# Nanobody changes at the surface of a bacterial cytoplasmic protein

The target was a bacterial cytoplasmic protein, or possibly one domain of it: MNKIAFFAFKEEPMCFIHVLLNALDAAEKGLEVKVVLEGASTKLIPELFSEKSVLYNLFQKCLEKNLIAGVCKACAQKMGTLEVAKEKGLEILEDMYGHAGMANFIKKGYTIITL

The starting nanobody, numbered sequentially along its chain, was: QVQLQESGGGLVQAGGSLRLSCAASGNIVRLGYVGWYRQAPGKERELVASINRNGFANYADSVKGRFTISRDNAKNTVYLQMNSLKPEDTAVYYCAARVYYLDSSGYYTFDPDDYWGQGTQVTVSS

This is the structural model for those sequences.
């Protein structure tokens, strides 16, 4: 009921910023929140750790609150960002044929929101 | 059924060292992401150090060079070695982890829930 998992698929920073904003807002309002980077959003991984990015400060806040559940392994491999994800300490998810699956979240009562 | 137990806290003089442990038990095959957090009286809880499944660690600026996080996958245990302790490090230290387990169908499964220990007090006297 009070659990939300945001699965982010889009690479555009202006789309992704709303994933981070909604995750932080929901967490501050007492929801249990997780964010998963999947699909083209895994291209953003190096940028999320760059102090020059508009996304940096929001992403750091999400990390501090433990909201980032992980990134899709296969997607990050295809986008060339898997090694950065590992080196920066992000969890690598591969439970769905090498991808990050939604089913484990659903089984734990998370409402899935894709963006 | 997953439980985390912190140990290793206590009273230590400034400049001293402590090693905290976070041991996982229950229906668990492997620890995934583990973070050490601390909360001092009147302050918000803050992330101190974290380590992912692959062994990559991150640290808060306030502890870089003094604290080291490590993991022992065979024991499902994560450690925080705290050196050169300062009175400002005084806090209750908590571990939080995500875990992987073998589900009822025999599949290796990521558990997206966060599991928290009860906390261990660290007090650094001047």
């Amino acid at each position: 009921m009070n659990k939300i998992a945001f699965f982010a698929f889009k690479e555009e920073p202006m789309c992704f910023i709303h994933v981070l904003l909604n995750a932080l807002d929901a967490a501050e309002k007492g929801l249990e929140v997780k964010v998963v980077l999947e699909g083209a959003s895994t291209k953003l991984i190096p940028e999320l750790f760059s102090e020059k990015s508009v996304l940096y400060n929001l992403f750091q806040k999400c990390l501090e609150k433990n909201l980032i559940a992980g990134v899709c392994k296969a997607c990050a491999q295809k986008m060339g960002t898997l090694e950065v994800a590992k080196e920066k300490g992000l969890e690598i998810l591969e439970d769905m044929y090498g991808h990050a699956g939604m089913a484990n979240f659903i089984k734990k009562g998370y409402t899935i929101i894709t963006l | 059924q997953v439980q985390l137990q912190e140990s290793g806290g206590g009273l230590v003089q400034a400049g001293g060292s402590l090693r905290l442990s976070c041991a996982a038990s229950g229906n668990i095959v492997r620890l995934g992401y583990v973070g050490w957090y601390r909360q001092a009286p009147g302050k918000e809880r803050e992330l101190v150090a974290s380590i992912n499944r692959n062994g990559f660690a991150n640290y808060a600026d306030s502890v870089k060079g003094r604290f080291t996080i490590s993991r022992d996958n065979a024991k499902n245990t994560v450690y925080l070695q705290m050196n050169s302790l300062k009175p400002e490090d005084t806090a209750v230290y908590y571990c939080a982890a995500r875990v992987y387990y073998l589900d009822s169908s025999g599949y290796y499964t990521f558990d997206p829930d966060d599991y928290w220990g009860q906390g261990t007090q660290v007090t650094v006297s001047s």

All structures and binding outcomes here were computed, and none was tested by experiment.

## Trial 1: F56Y/R98I/P112V

With F56Y/R98I/P112V, the binder was predicted to bind much more loosely than the starting design. In CDR3, R98 had hydrogen-bonded to target N66 and the backbone of I68. Isoleucine, with no side-chain donor, simply rested against target E91. Nearby, V112 kept proline's neighbors, although binder D113 lost its hydrogen bond to target Y110. In CDR2, Y56 lay against target K86 and E87 as phenylalanine had. The lost hydrogen bonds were a plausible cost, but no single change could be blamed.

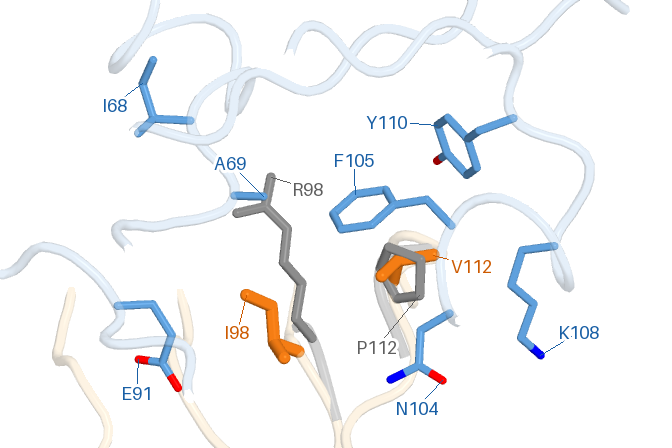
P112V and R98I near target I68, E91, F105 and Y110, with old side chains gray, new ones orange and target residues blue. The close-ups each come from a single predicted structure, whose polar contacts are dashed; only those that persist from model to model count as bonds in the text.

## Trial 2: P112S

Once P112S was made, the modeled grip was far looser than the starting design's. Proline had nestled against target N104, F105, K108 and Y110. Serine hydrogen-bonded to the N104 backbone and still touched F105, but lost the rest, and binder R98 also gave up some contacts. A small polar side chain seemed a poor substitute for a rigid, nonpolar ring on this partly aromatic patch.

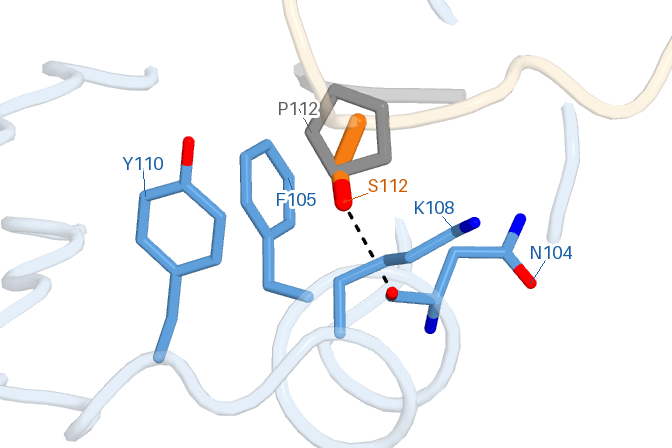
P112S beside target N104, F105, K108 and Y110.

## Trial 3: N58D/D111Y

The binder with N58D/D111Y was a much weaker predicted hit than the starting design. N58 in CDR2 had hydrogen-bonded to the backbone of target K88, and D111 in CDR3 had formed a salt bridge with target K108. Aspartate lacks asparagine's donor and tyrosine lacks aspartate's charge, so both interactions were at risk. The variant could not be placed reliably on the target, leaving its contacts unknown.

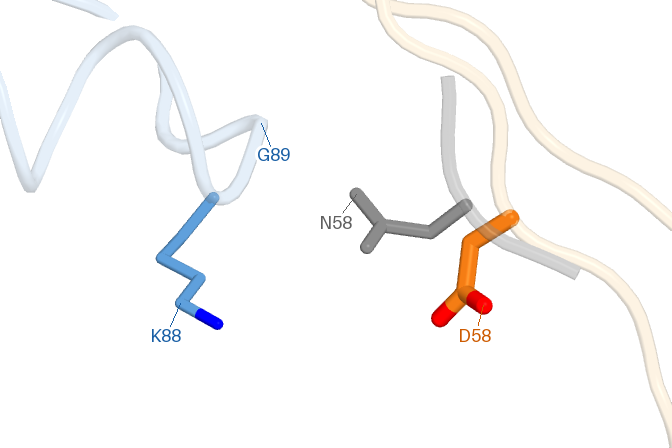
N58D near target K88 and G89.

## Trial 4: G32S/Y33K/D114E

Carrying G32S/Y33K/D114E, the binder was expected to bind far less readily than the starting design. In CDR1, G32 had grazed target E91, while Y33 had leaned on target N66 and bonded to E91 through its own backbone. D114 in CDR3 had paired with target K34 and hydrogen-bonded to N66. None of the replacements held a stable contact. Binder N52 and N58 also lost their bonds to the target backbone, suggesting a disturbance that reached CDR2.

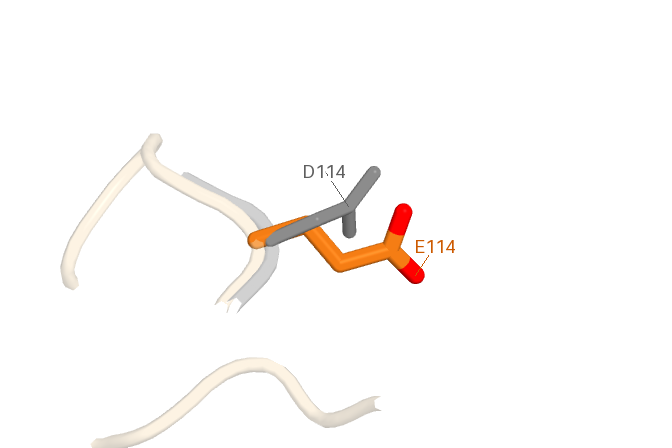
D114E, with the old binder laid onto the new pose and no target residue close enough to draw.

## Trial 5: P112W

After P112W, the complex was predicted to form much less readily than with the starting design. Proline had fitted against the target helix bearing N104, F105 and K108, whereas the tryptophan variant found no convincing binding arrangement. The indole may have been too large, or the loop may have needed proline's backbone restraint.

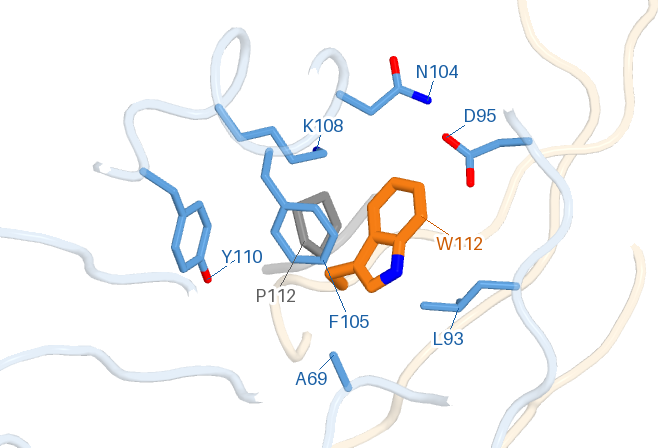
P112W among target L93, D95, N104, F105, K108 and Y110.

## Trial 6: Y100F/T109S/D111G

The Y100F/T109S/D111G variant bound more loosely than the starting design in the prediction. All three changes lay in CDR3. Without the hydroxyl, F100 touched target E91 but no longer hydrogen-bonded to it, and G111 gave up the salt bridge to target K108. S109, like threonine, only brushed target N104. Either lost polar interaction could have explained the decline.

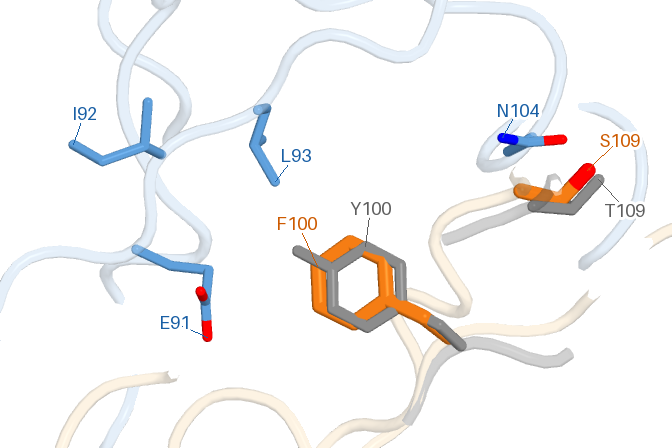
Y100F and T109S near target E91, I92, L93 and N104.

## Trial 7: N54D/D113N

With N54D/D113N, the computed grip was about as tight as that of the starting design, which remained the best design so far. Position 54 in CDR2 stayed at the fringe of target K86 and I92. In CDR3, N113 replaced the salt bridge to target K3 with a hydrogen bond and let go of target K108 and Y110, while binder D111 gained packing against K108. The charge at 113 appeared dispensable, at least in this pairing.

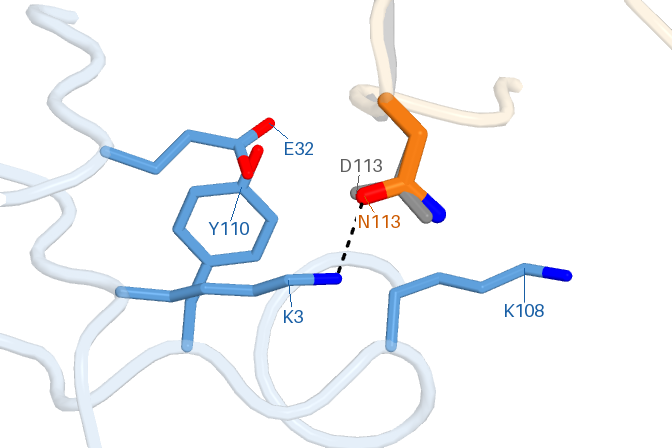
D113N near target K3, E32, K108 and Y110.

## Trial 8: D114Y

D114Y gave a weaker predicted hit than the starting design. Tyrosine kept a hydrogen bond to target N66 and lay against it, but could not replace the salt bridge to target K34. Elsewhere, binder D113 gained a salt bridge to target K108, and binder R53 lost its bond to the target I92 backbone. On balance, an acid facing K34 seemed more useful than added aromatic surface.

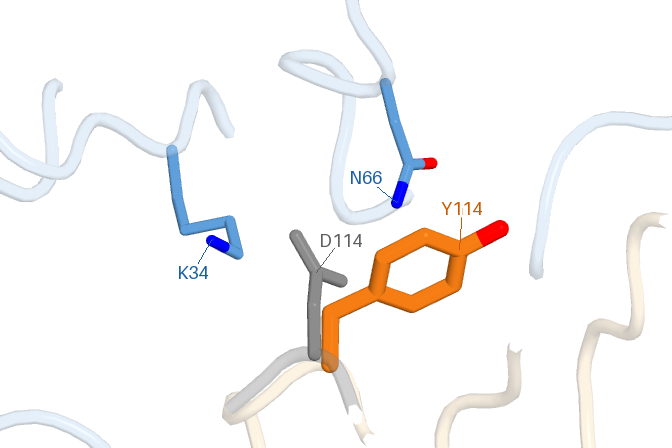
D114Y beside target K34 and N66.

## Trial 9: G32S/R98L/D111Y

Bearing G32S/R98L/D111Y, the binder was modeled as binding far less readily than the starting design. G32 had made little contact, but the other changes removed the groups that bonded to target N66, I68 and K108. Those losses may have mattered, though no trustworthy pose emerged to show it.

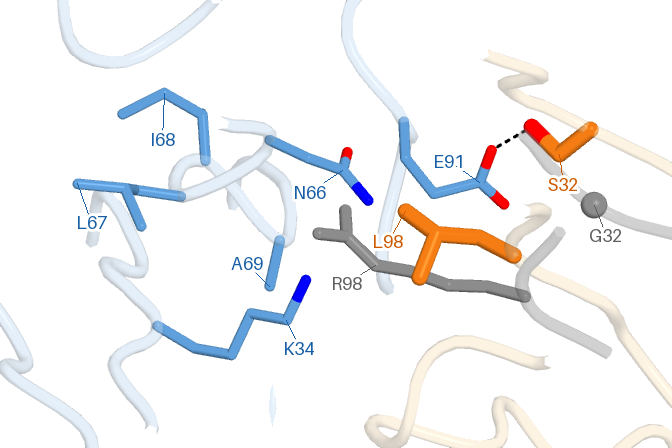
R98L and G32S near target K34, N66, I68 and E91.

## Trial 10: P112Y

With P112Y, the complex was expected to form much less readily than with the starting design. Proline's fit against target F105 and Y110 gave way to an uncertain placement of the whole binder. Serine, tryptophan and tyrosine had each been costly alone, which pointed to a need for proline's particular shape or stiffness.

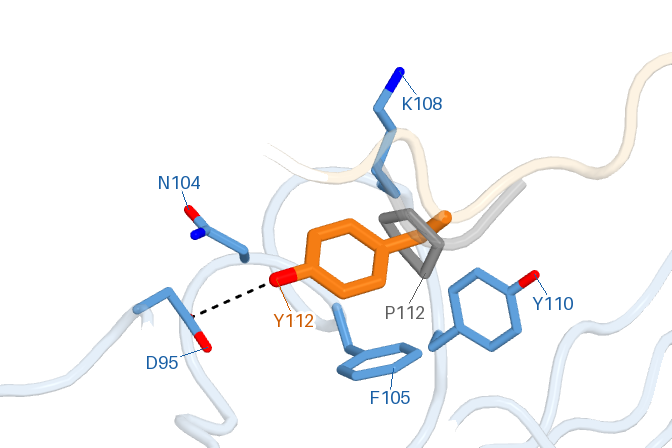
P112Y among target D95, N104, F105, K108 and Y110.

## Trial 11: Y33N

Once Y33N was introduced, the binder was predicted to bind more tightly than the starting design, and it became the best design so far. Asparagine gave up tyrosine's contact with target N66 but preserved the main-chain bond to target E91. It also settled against E91 and hydrogen-bonded to the backbone of target G89. This CDR1 position apparently suited a nonaromatic side chain able to engage that target loop.

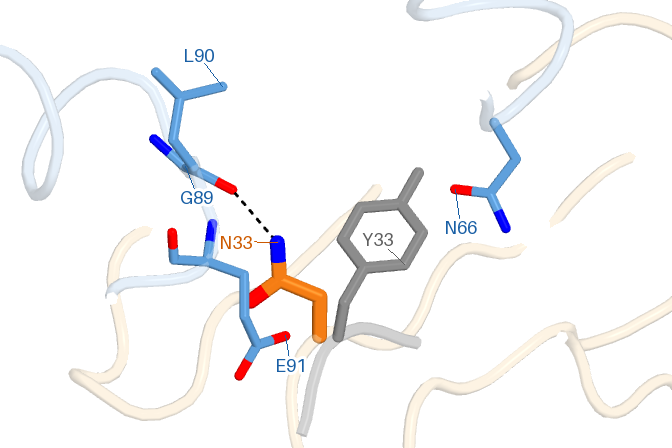
Y33N beside target N66, G89, L90 and E91.

## Trial 12: N33R/N54E/L102R

With N33R/N54E/L102R, the modeled grip was tighter than that of the Y33N design, and all three changes were carried forward. R33 retained the bonds to target G89 and E91 and added one to target N66, plausibly through its longer reach. E54 lay against target K86 as asparagine had, and position 102 in CDR3 made no lasting contact before or after. The N66 bond was the visible gain, but its contribution was not isolated.

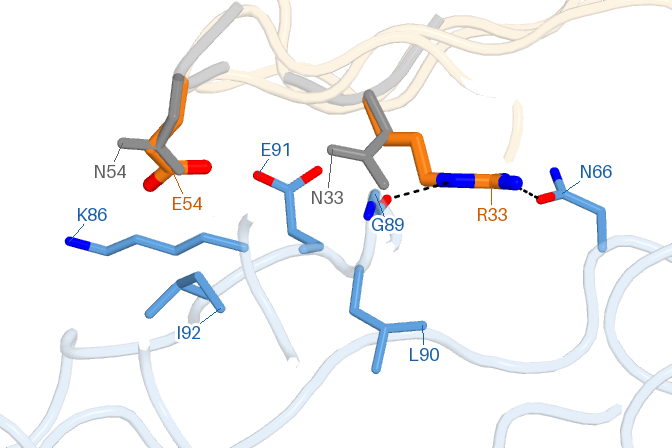
N33R and N54E near target N66, K86, G89 and E91.

## Trial 13: N58D/D113G

The binder with N58D/D113G was a weaker predicted hit than the best design so far. D58 lost hold of target K88, probably because aspartate cannot donate a hydrogen bond to a backbone carbonyl. G113 lost the salt bridge to target K3 and the hydrogen bond to target Y110. Binder N52 and R53 also shed bonds to the target backbone. New links from binder Y101 and D103 to target K108 and K107, respectively, evidently did not compensate.

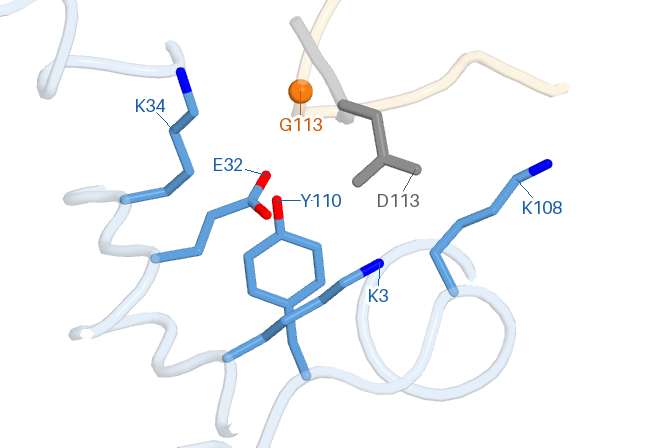
D113G near target K3, E32, K34, K108 and Y110.

## Trial 14: R33L/Y100W

Carrying R33L/Y100W, the binder was expected to bind more readily than the best design so far, and it took that design's place. L33 surrendered arginine's side-chain hydrogen bonds but rested against target E91 and kept the main-chain bond to it. W100 still hydrogen-bonded to E91, while its larger ring spread over target L93, E94 and D95. Binder R98 also rearranged its contacts, gaining a salt bridge to E91. Broader coverage of this loop was a reasonable explanation, although the two changes were not tested separately.

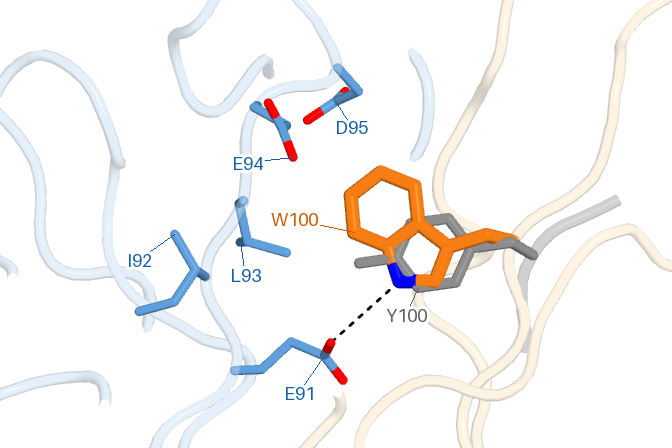
Y100W along target E91, I92, L93, E94 and D95.

## Trial 15: L33P/D113S

After L33P/D113S, the complex was predicted to form far less readily than with the best design so far, and the pair was dropped. Proline has no backbone NH, so it probably could not maintain the bond from position 33 to target E91. Serine removed the charge that had paired with target K3. Without a dependable pose, both explanations remained inferences.

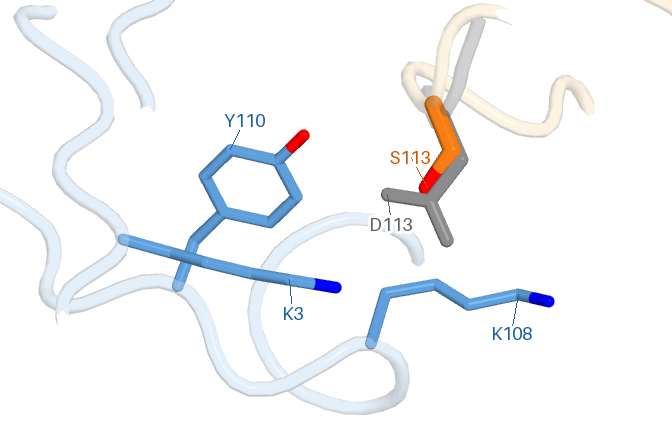
D113S near target K3, K108 and Y110, with the variant laid onto the earlier design's pose.

## Y33L/N54E/Y100W/L102R and the target's preferences

The best design overall came from trial 14 and was predicted to bind far better than the start, with a confidently modeled interface.

Its sequence was: QVQLQESGGGLVQAGGSLRLSCAASGNIVRLGLVGWYRQAPGKERELVASINREGFANYADSVKGRFTISRDNAKNTVYLQMNSLKPEDTAVYYCAARVWYRDSSGYYTFDPDDYWGQGTQVTVSS

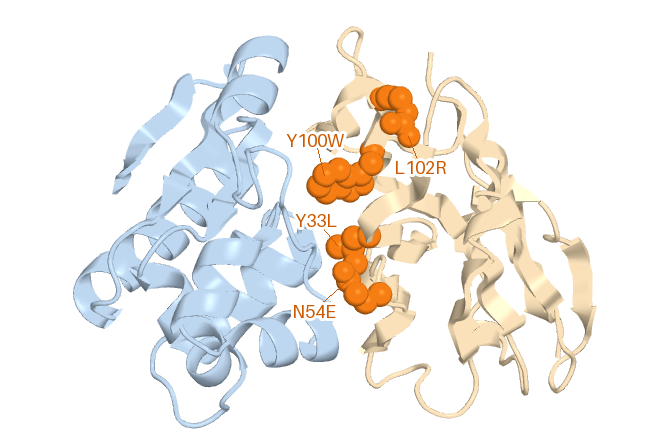
The final complex, with the target pale blue, the binder pale orange and the side chains of Y33L/N54E/Y100W/L102R as orange spheres.

The predictions favored a binder that closely followed the target loop from G89 to D95, especially E91. At binder position 33, they favored a backbone able to bond to E91, with asparagine, arginine and leucine each appearing in an improved design. At 100, they pointed to a large aromatic that retained a hydrogen-bond donor. Alongside these, the amides of binder N52 and N58 held the target backbone at K86, K88 and L90.

In the rest of CDR3, the clearest preference was for proline at 112, against target F105 and Y110, followed by aspartate at 114, facing target K34. Arginine at 98, aspartate at 111 and aspartate or asparagine at 113 also looked worth keeping, although that evidence came only from combined changes. The predictions argued against serine or bulky aromatics at 112 and tyrosine at 114 and, less directly, against proline at 33, aspartate at 58 and aliphatic replacements at 98.